The starting design was an antibody Fv, a paired VH and VL, modelled against the flagellar protein FliL from Pirellulales.

Target sequence: MPDAEKLNAARWSSVVMALLTCALAGCYDTAALVKARQDSRDLATMEEVDLGSYRITLPHELGVATDRLIDFHVFGHVTRGDRQAIDDALRMRGAELRAKMLVEVRAMDPHTFEEAELGTLRKSIAEVINGTLGRQVVKHVGFFRFSFNTM

Starting design: VH: EVQLVESGGGLVQPGGSLRLSCAASGFTISNYGMHWVRQAPGKGLEWVASIYPDTSYTSYADSVKGRFTISADTSKNTAYLQMNSLRAEDTAVYYCAREALIRVSPSTDEYRRTLAYWGQGTLVTVSS VL: DIQMTQSPSSLSASVGDRVTITCRASQSIYDLLAWYQQKPGKAPKLLIYSADYLLSGVPSRFSGSRSGTDFTLTISSLQPEDFATYYCQQNYSGRLTFGQGTKVEIK

Predicted structure:
Amino acid sequence: MPDAEKLNAARWSSVVMALLTCALAGCYDTAALVKARQDSRDLATMEEVDLGSYRITLPHELGVATDRLIDFHVFGHVTRGDRQAIDDALRMRGAELRAKMLVEVRAMDPHTFEEAELGTLRKSIAEVINGTLGRQVVKHVGFFRFSFNTM
Amino acid sequence: EVQLVESGGGLVQPGGSLRLSCAASGFTISNYGMHWVRQAPGKGLEWVASIYPDTSYTSYADSVKGRFTISADTSKNTAYLQMNSLRAEDTAVYYCAREALIRVSPSTDEYRRTLAYWGQGTLVTVSS
Amino acid sequence: DIQMTQSPSSLSASVGDRVTITCRASQSIYDLLAWYQQKPGKAPKLLIYSADYLLSGVPSRFSGSRSGTDFTLTISSLQPEDFATYYCQQNYSGRLTFGQGTKVEIK
């Protein structure tokens, strides 16, 4: 079994050697540890990002002559560590995001757009973006503006 | 009814500290951006800090960054502004404000990040 | 930060006059600008949001307009109760900023 038990032993040996090397060299640097902790906290800092504007026509119901229009401009909150990923996705994958947003919003129950705080729509917008990125980047979606009108 | 009530203002010496409170009623603060705006005597409005309690997103004006801390306690439905290292130029009336949802008609919602709800303000005086 | 340059800083006008106040943003803010009225000893009161939408209950003599980064508040026929200070505010950036204010005095 070079398998799990040998692998675990090798990992423990490496950890022990690293600890011994650091202790023997006197390499503990309190300033470096404080800086590393600060840098990690800085990356967790929340930032606000313009997630773009979306204008989506909903199909009208049978017997209704007019379509309905949803128009929104949204912002999101992301960690500083995720800022580059979201900026890149918005710039490079905008068409993909718009296509997925169109499909998702058009499939929603119309009562979603009448919710007082639009909680379901805000979650769905975050899910479309995060689903495209393959991980949970956008933590909050808020509105610069939102309109739900009959055309 | 949406209400915002500021408290905690008073007289403090330079270098001192003070904590302002904004007690909210008629809504749950975890769902909204909460803001502090100040106005020095005879001067204009100056934004100070913002918080979105659900993500702990915070932002600060450069004039207060590093000295002031905005926070929220959702169990008390209250936002706070901790003010440290106070200076004479921090003398102002401090307003708490909430962003708005503005409904145009029963069938049309217009949502805007606009400060539609304000408290009465609390006076902070920083003087020797 | 987005700077909001508001002018004039003060003006005097007679009842019935047309009053115009301008605000310029240092970069694009789309239509995400609000106008506030503040009377002495009171909190600011929202008048106009999204550059040109009147809040319910605001008299129709108030109007707003936008041309690029230039924004205008107009009072078509000044009334005695319009004595106040007016502020523009951008709400595109999470770091909100206000114009310097315009004090309107009634002669």
């Amino acid at each position: 079994m070079p398998d799990a038990e040998k692998l675990n032993a090798a990992r423990w040996s490496s950890v022990v050697m690293a600890l011994l090397t650091c202790a023997l060299a006197g390499c503990y640097d309190t300033a470096a540890l404080v800086k590393a902790r600060q840098d990690s906290r800085d990356l967790a800092t929340m930032e606000e990002v313009d997630l773009g504007s979306y204008r989506i026509t909903l199909p009208h119901e049978l017997g209704v002559a007019t379509d309905r229009l949803i128009d929104f401009h949204v912002f999101g909150h992301v960690t500083r560590g995720d800022r580059q990923a979201i900026d890149d996705a918005l710039r490079m994958r905008g068409a993909e995001l718009r296509a997925k947003m169109l499909v998702e919003v058009r499939a929603m129950d119309p009562h979603t757009f009448e919710e007082a705080e639009l909680g379901t729509l805000r979650k769905s917008i975050a899910e479309v973006i995060n689903g495209t990125l393959g991980r949970q980047v956008v933590k909050h979606v808020g509105f610069f503006r939102f309109s739900f009108n009959t055309m | 009814e949406v209400q915002l009530v500021e408290s905690g203002g008073g007289l403090v010496q330079p270098g001192g500290s003070l904590r302002l409170s904004c007690a909210a009623s008629g809504f749950t603060i975890s769902n909204y951006g909460m803001h502090w705006v100040r106005q020095a005597p005879g001067k204009g409005l100056e934004w100070v800090a913002s918080i979105y309690p659900d993500t702990s997103y915070t932002s600060y004006a450069d004039s207060v960054k590093g000295r002031f801390t905005i926070s929220a306690d959702t169990s008390k439905n209250t936002a706070y502004l901790q003010m440290n290292s106070l200076r004479a130029e921090d003398t102002a009336v401090y307003y708490c404000a909430r962003e708005a949802l503005i409904r145009v008609s029963p069938s049309t919602d217009e949502y805007r990040r606009t400060l539609a709800y304000w408290g009465q303000g609390t006076l902070v005086t920083v003087s020797s | 930060d987005i700077q909001m340059t508001q002018s004039p800083s003060s003006l005097s006008a007679s009842v019935g006059d047309r009053v115009t106040i301008t605000c310029r943003a240092s970069q694009s803010i789309y239509d995400l600008l609000a106008w506030y009225q503040q009377k002495p000893g009171k909190a600011p009161k929202l008048l106009i949001y999204s550059a040109d939408y009147l809040l319910s209950g605001v008299p129709s003599r108030f109007s707003g307009s936008r041309s690029g980064t230039d924004f205008t508040l107009t009072i078509s026929s000044l009334q005695p109760e319009d004595f106040a200070t007016y502020y523009c505010q951008q709400n595109y950036s999470g770091r909100l900023t206000f114009g310097q204010g315009t004090k309107v005095e009634i002669k």

Numbering is sequential along each chain, and residues named without VH or VL belong to the target. All structures and binding changes described here were computed by a model, not measured.

The Fv lay mainly across the target's strands. In CDR-H3, VH Tyr111 made a backbone hydrogen bond with Phe146, while VH Arg113 rested against Phe75 and Phe144 and formed a salt bridge with Glu48. CDR-H2 covered the area around His77 and His140, and CDR-H1 reached Glu117 in a loop. From the other chain, VL Tyr30 lay against His73, and VL Tyr92 met Asp50 and Phe144.

## Variant 1: VH R113I

With R113I in CDR-H3, predicted binding was far weaker. The arginine had paired its charged tip with the target's Glu48 while lying against Phe75 and Phe144. Isoleucine is branched near the backbone and has no polar group, which may suit this site poorly. The model could not place the variant reliably, however, so its contacts are unknown. The starting design was kept.

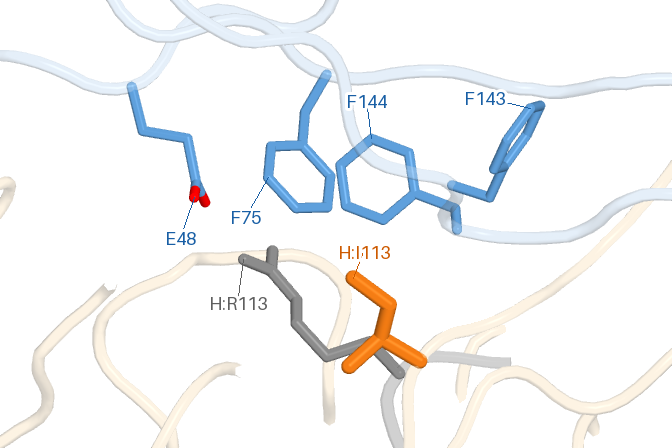
VH R113I, overlaid on the starting pose near Glu48, Phe75 and Phe144, with the old side chain gray, the new one orange and target residues blue. Each close-up shows one of several predicted models, with close polar atoms joined by dashes; some don't hold up in repeat predictions, and the text doesn't count them.

## Variant 2: VH D109N

The CDR-H3 swap D109N was predicted to be beneficial. Aspartate had only grazed the target near Glu114, Glu115 and Phe148, whereas asparagine settled against Phe148 and formed a backbone hydrogen bond with it. Removing a negative charge near two glutamates probably let the loop approach the strand. The gain came although VH Asn31 let go of Glu117 and VH Arg113 lost its salt bridge. This became the best design so far.

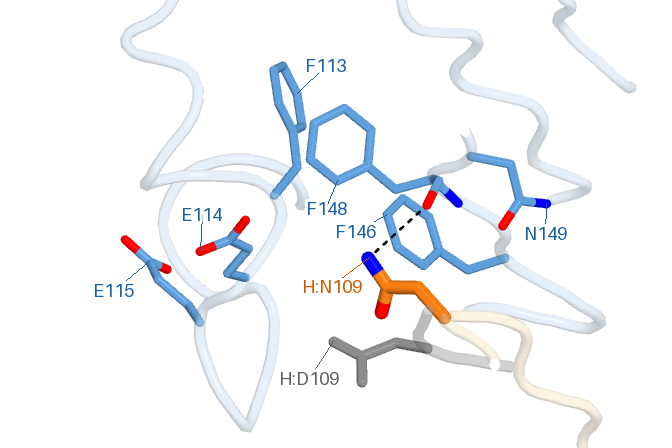
VH D109N with target residues Glu114, Glu115 and Phe148.

## Variant 3: VH Y111K

Y111K, also in CDR-H3, was expected to reduce affinity. Lysine kept the backbone hydrogen bond with Phe146 and added bonds to the backbone of Glu115 and Ala116, but gave up the tyrosine's packing against Phe146. The VH Arg113 salt bridge also returned. These polar gains apparently did not make up for the aromatic ring, and the tyrosine stayed.

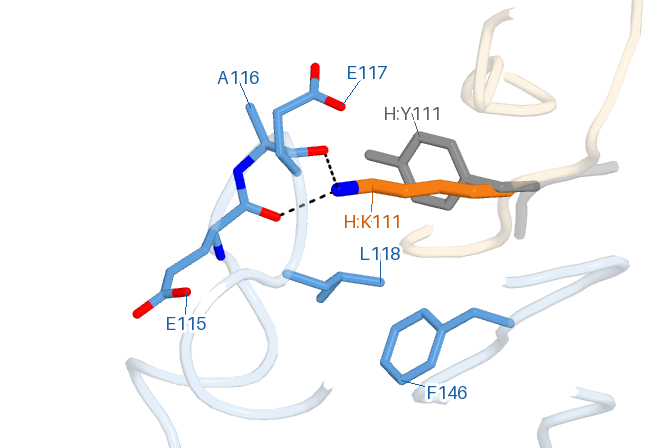
VH Y111K with target residues Glu115, Ala116 and Phe146.

## Variant 4: VL Y30N

The Y30N variant, altered in CDR-L1, was much less likely to bind, by the model. Tyrosine had rested against the target's His73, which the shorter asparagine hardly reached. VH Glu110 also lost a hydrogen bond to Asn149. A broad ring seems useful for spanning the gap to His73, and the swap was discarded.

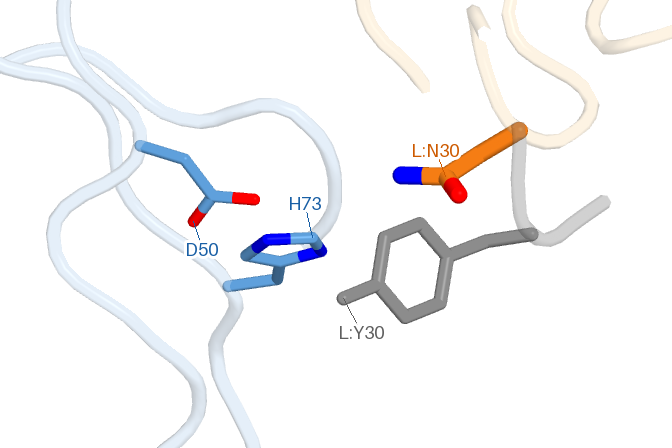
VL Y30N with target residues Asp50 and His73.

## Variant 5: VH E110D

Shortening a CDR-H3 side chain with E110D was predicted to be neutral. Aspartate still lay against the target's Ser147 but lost the glutamate's packing and hydrogen bond with Asn149. VH Asp54 lost contact with His140 as well. Neither interaction appeared essential, and the best design so far was unchanged.

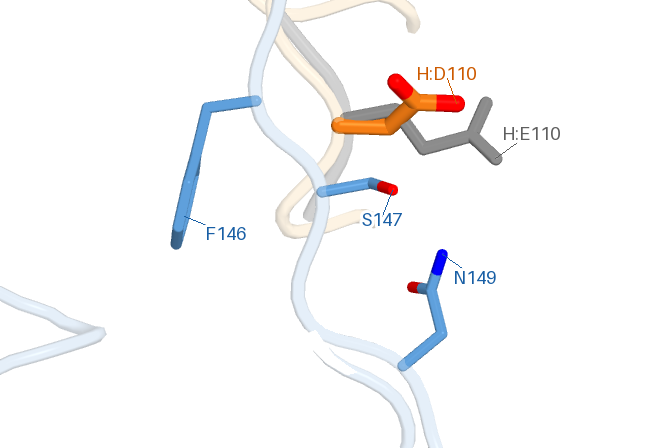
VH E110D with target residues Ser147 and Asn149.

## Variant 6: VL Y92R

Y92R in CDR-L3 was expected to hurt considerably. Tyrosine had hydrogen-bonded to the target's Asp50 while packing against both it and Phe144. Arginine formed a salt bridge with Asp50 but left Phe144. CDR-H3 contacts shifted too, with VH Asn109 losing its hold on Phe148. A matching charge seemed a poor substitute for the ring, and the variant was dropped.

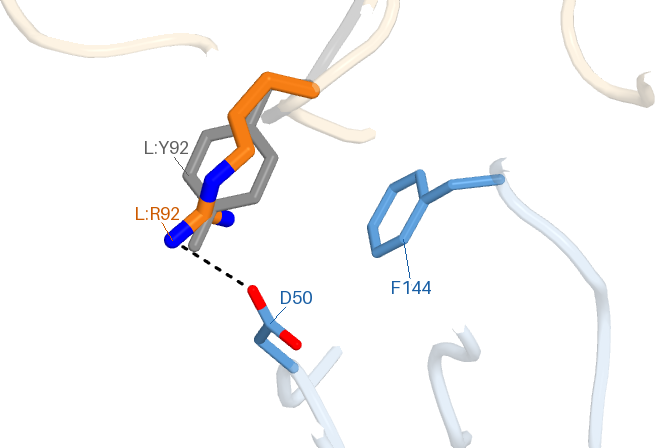
VL Y92R with target residues Asp50 and Phe144.

## Variant 7: VH N109A

Predicted binding was weaker after N109A. Alanine preserved the backbone hydrogen bond with the target's Phe148 but no longer packed against it. VH Leu101 and VH Tyr111 also lost their packing on Phe143 and Phe146, and salt bridges gained elsewhere did not compensate. The side chain therefore seemed to matter beyond the backbone bond, and asparagine was retained.

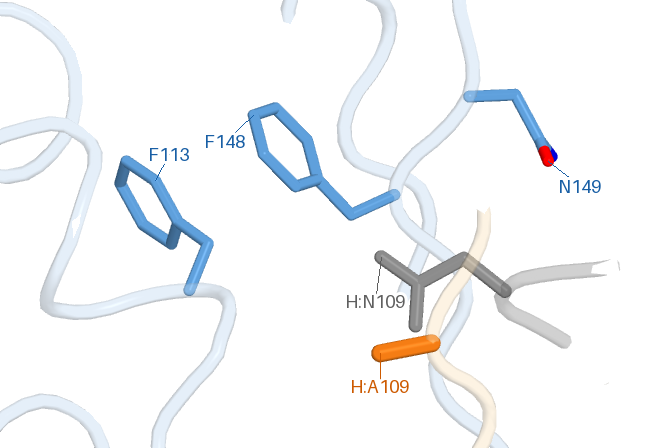
VH N109A with target residues Phe113, Phe148 and Asn149.

## Variant 8: VH E99Y

E99Y, at the base of CDR-H3, was expected to enhance affinity. Glutamate had only brushed the target's Phe75, and tyrosine made no consistent contact with the target. Elsewhere, VH Tyr52 gained packing against His140 and VH Glu110 lost its bond to Asn149. The contacts do not explain the gain, though the ring may have supported the neighbouring loops. The swap joined D109N in the best design so far.

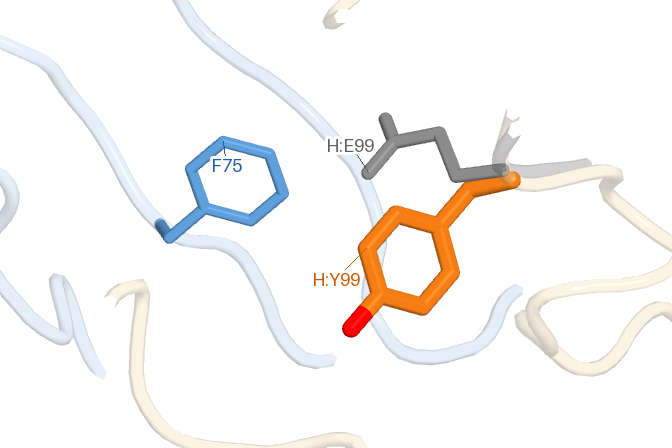
VH E99Y with target residue Phe75.

## Variant 9: VL Y92N

The model found Y92N strongly deleterious. Asparagine lost the tyrosine's hydrogen bond and packing with the target's Asp50 and scarcely touched Phe144. Although an amide can donate hydrogen bonds, this one was probably too short to serve both partners. The tyrosine was kept.

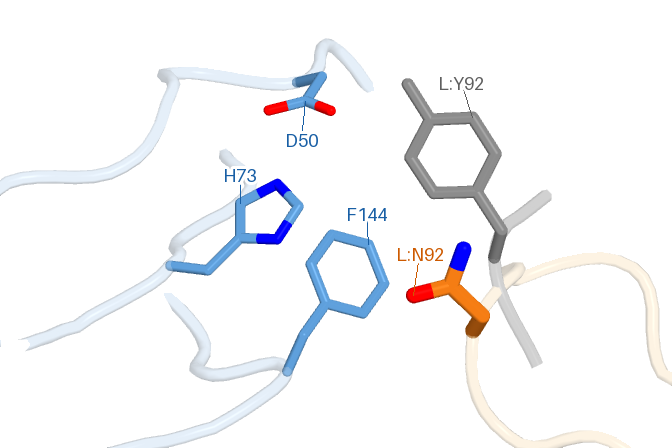
VL Y92N with target residues Asp50, His73 and Phe144.

## Variant 10: VH T55G

T55G in CDR-H2 left predicted binding about the same. Threonine had touched the target's Met46, His77, Lys139 and His140 and hydrogen-bonded to His77, and glycine kept none of this. However, VH Ser56 took over the bond to His77, and VH Asn31 returned to Glu117. These shifts may have absorbed the loss. The swap was not carried forward.

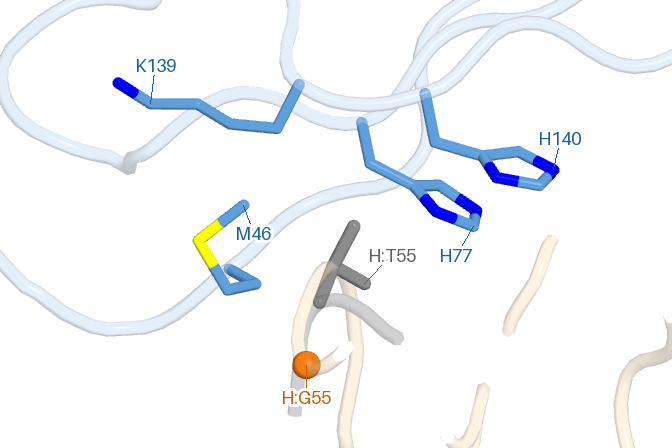
VH T55G with target residues Met46, His77, Lys139 and His140.

## Variant 11: VH D54I

The neighbouring swap D54I was predicted to be neutral. Isoleucine still lay against the target's His140 but could not make the aspartate's hydrogen bond, and VH Tyr52 drew away from that histidine. Nonpolar contact seemed to serve about as well as the polar bond here. The best design so far kept its aspartate.

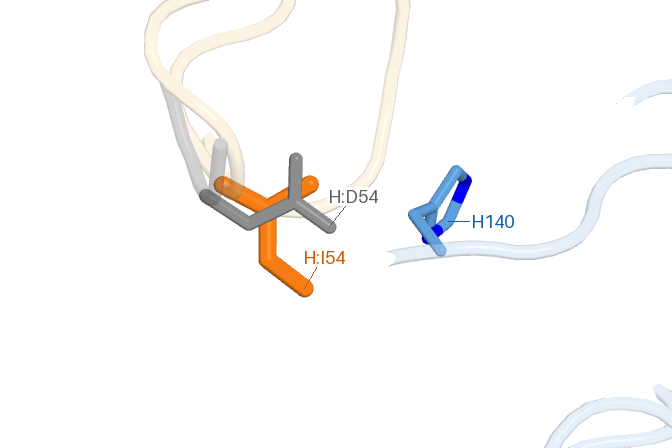
VH D54I with target residue His140.

## Variant 12: VL Y92D

With Y92D, predicted binding was much weaker. Aspartate lost the tyrosine's contacts with Asp50 and only skimmed His73 and Phe144. Repulsion from Asp50 may have contributed, but positive and neutral replacements had also fared badly. All three gave up the packing against Phe144, making the missing ring the likelier shared cause. This variant was set aside.

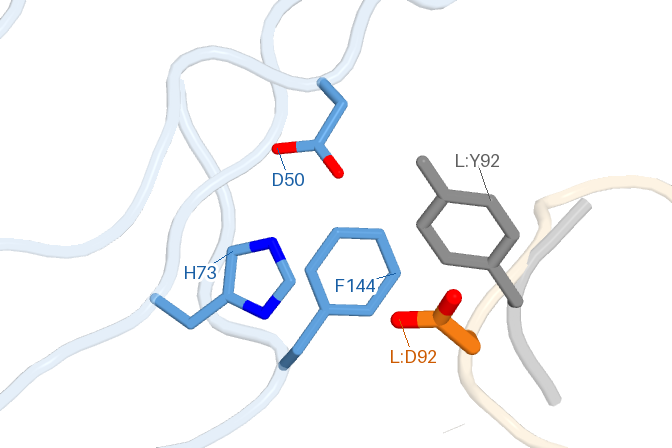
VL Y92D with target residues Asp50, His73 and Phe144.

## Variant 13: VH N109M

N109M was predicted to be deleterious. Methionine kept both the backbone bond and the packing with the target's Phe148, and also reached Glu114. Meanwhile, VH Asp54 and VH Thr55 lost some of their packing. The local contacts give no clear reason for the decline, but a long nonpolar side chain may fit poorly beside a glutamate. Asparagine remained in place.

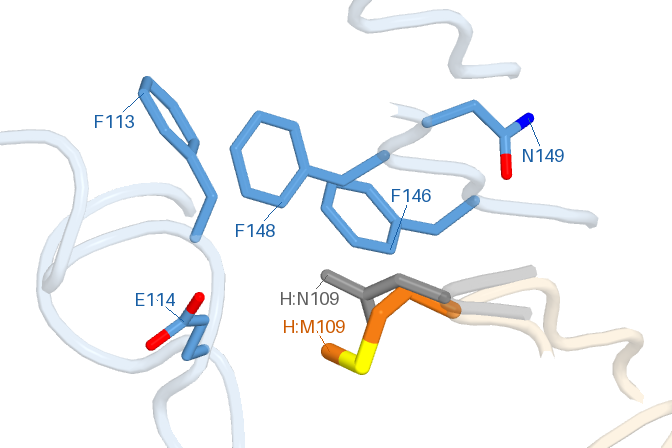
VH N109M with target residues Glu114 and Phe148.

## Variant 14: VH R113N

R113N was expected neither to help nor to hurt. In the best design so far, the arginine packed against Phe75 and Phe144 and made a backbone hydrogen bond with Phe144, without the Glu48 salt bridge. Asparagine lost Phe75, kept both interactions with Phe144 and added a hydrogen bond to the backbone of Phe143. Positive charge thus seemed dispensable. Polarity or shape may explain the contrast with isoleucine, although that swap was made in a different background. Arginine was retained.

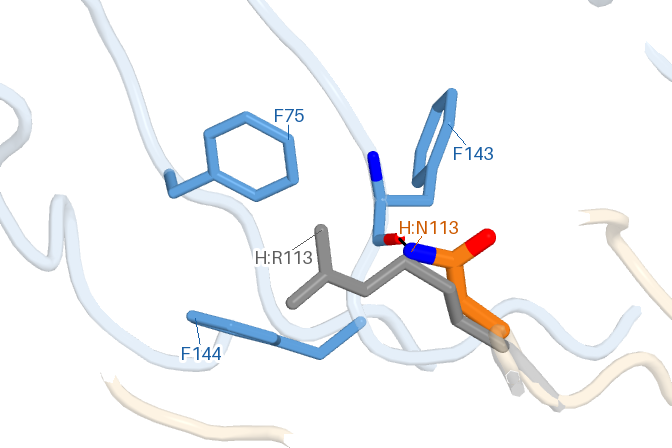
VH R113N with target residues Phe75, Phe143 and Phe144.

## Variant 15: VH N109S

Predicted binding was essentially unchanged by N109S. Like asparagine, serine packed against the target's Phe148 and kept the backbone hydrogen bond. Taken with aspartate, alanine and methionine, this suggested a preference for a small, uncharged, polar side chain. The swap was not adopted.

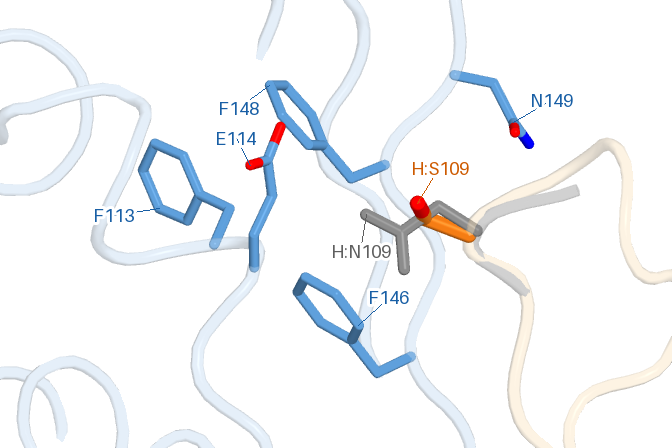
VH N109S with target residues Phe113, Glu114 and Phe148.

## The resulting design

The best design overall carried VH E99Y/D109N. Its predicted binding was far stronger than that of the starting design, and the model placed its interface with confidence.

Final design: VH: EVQLVESGGGLVQPGGSLRLSCAASGFTISNYGMHWVRQAPGKGLEWVASIYPDTSYTSYADSVKGRFTISADTSKNTAYLQMNSLRAEDTAVYYCARYALIRVSPSTNEYRRTLAYWGQGTLVTVSS VL: DIQMTQSPSSLSASVGDRVTITCRASQSIYDLLAWYQQKPGKAPKLLIYSADYLLSGVPSRFSGSRSGTDFTLTISSLQPEDFATYYCQQNYSGRLTFGQGTKVEIK

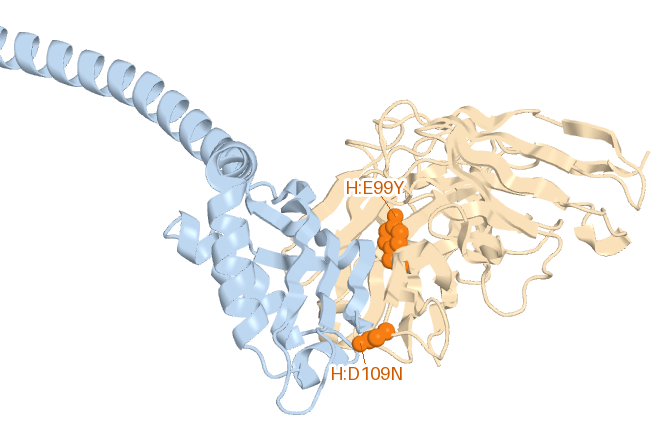
The final complex, with the target pale blue, the Fv pale orange and the side chains changed by VH E99Y/D109N as orange spheres.

## What this target wants from a binder

The predictions favor a CDR-H3 that follows the target's strand, making backbone hydrogen bonds with Phe144, Phe146 and Phe148. Along it, they favor asparagine or serine at VH 109, tyrosine over lysine at VH 111, and arginine or asparagine at VH 113. Tyrosine is preferred to glutamate at VH 99, probably for an indirect reason. VL Tyr30 against His73 and VL Tyr92 against Asp50 and Phe144 appear central, since every replacement tried sharply weakened predicted binding. VH 54, 55 and 110 each tolerated the one swap tested.

The model argues against aspartate, alanine or methionine at VH 109, isoleucine at VH 113, and trading interface tyrosines for charged or small polar residues. Salt bridges alone were a poor guide: the one to Glu48 returned in several variants with weaker predicted binding and was absent from the final design.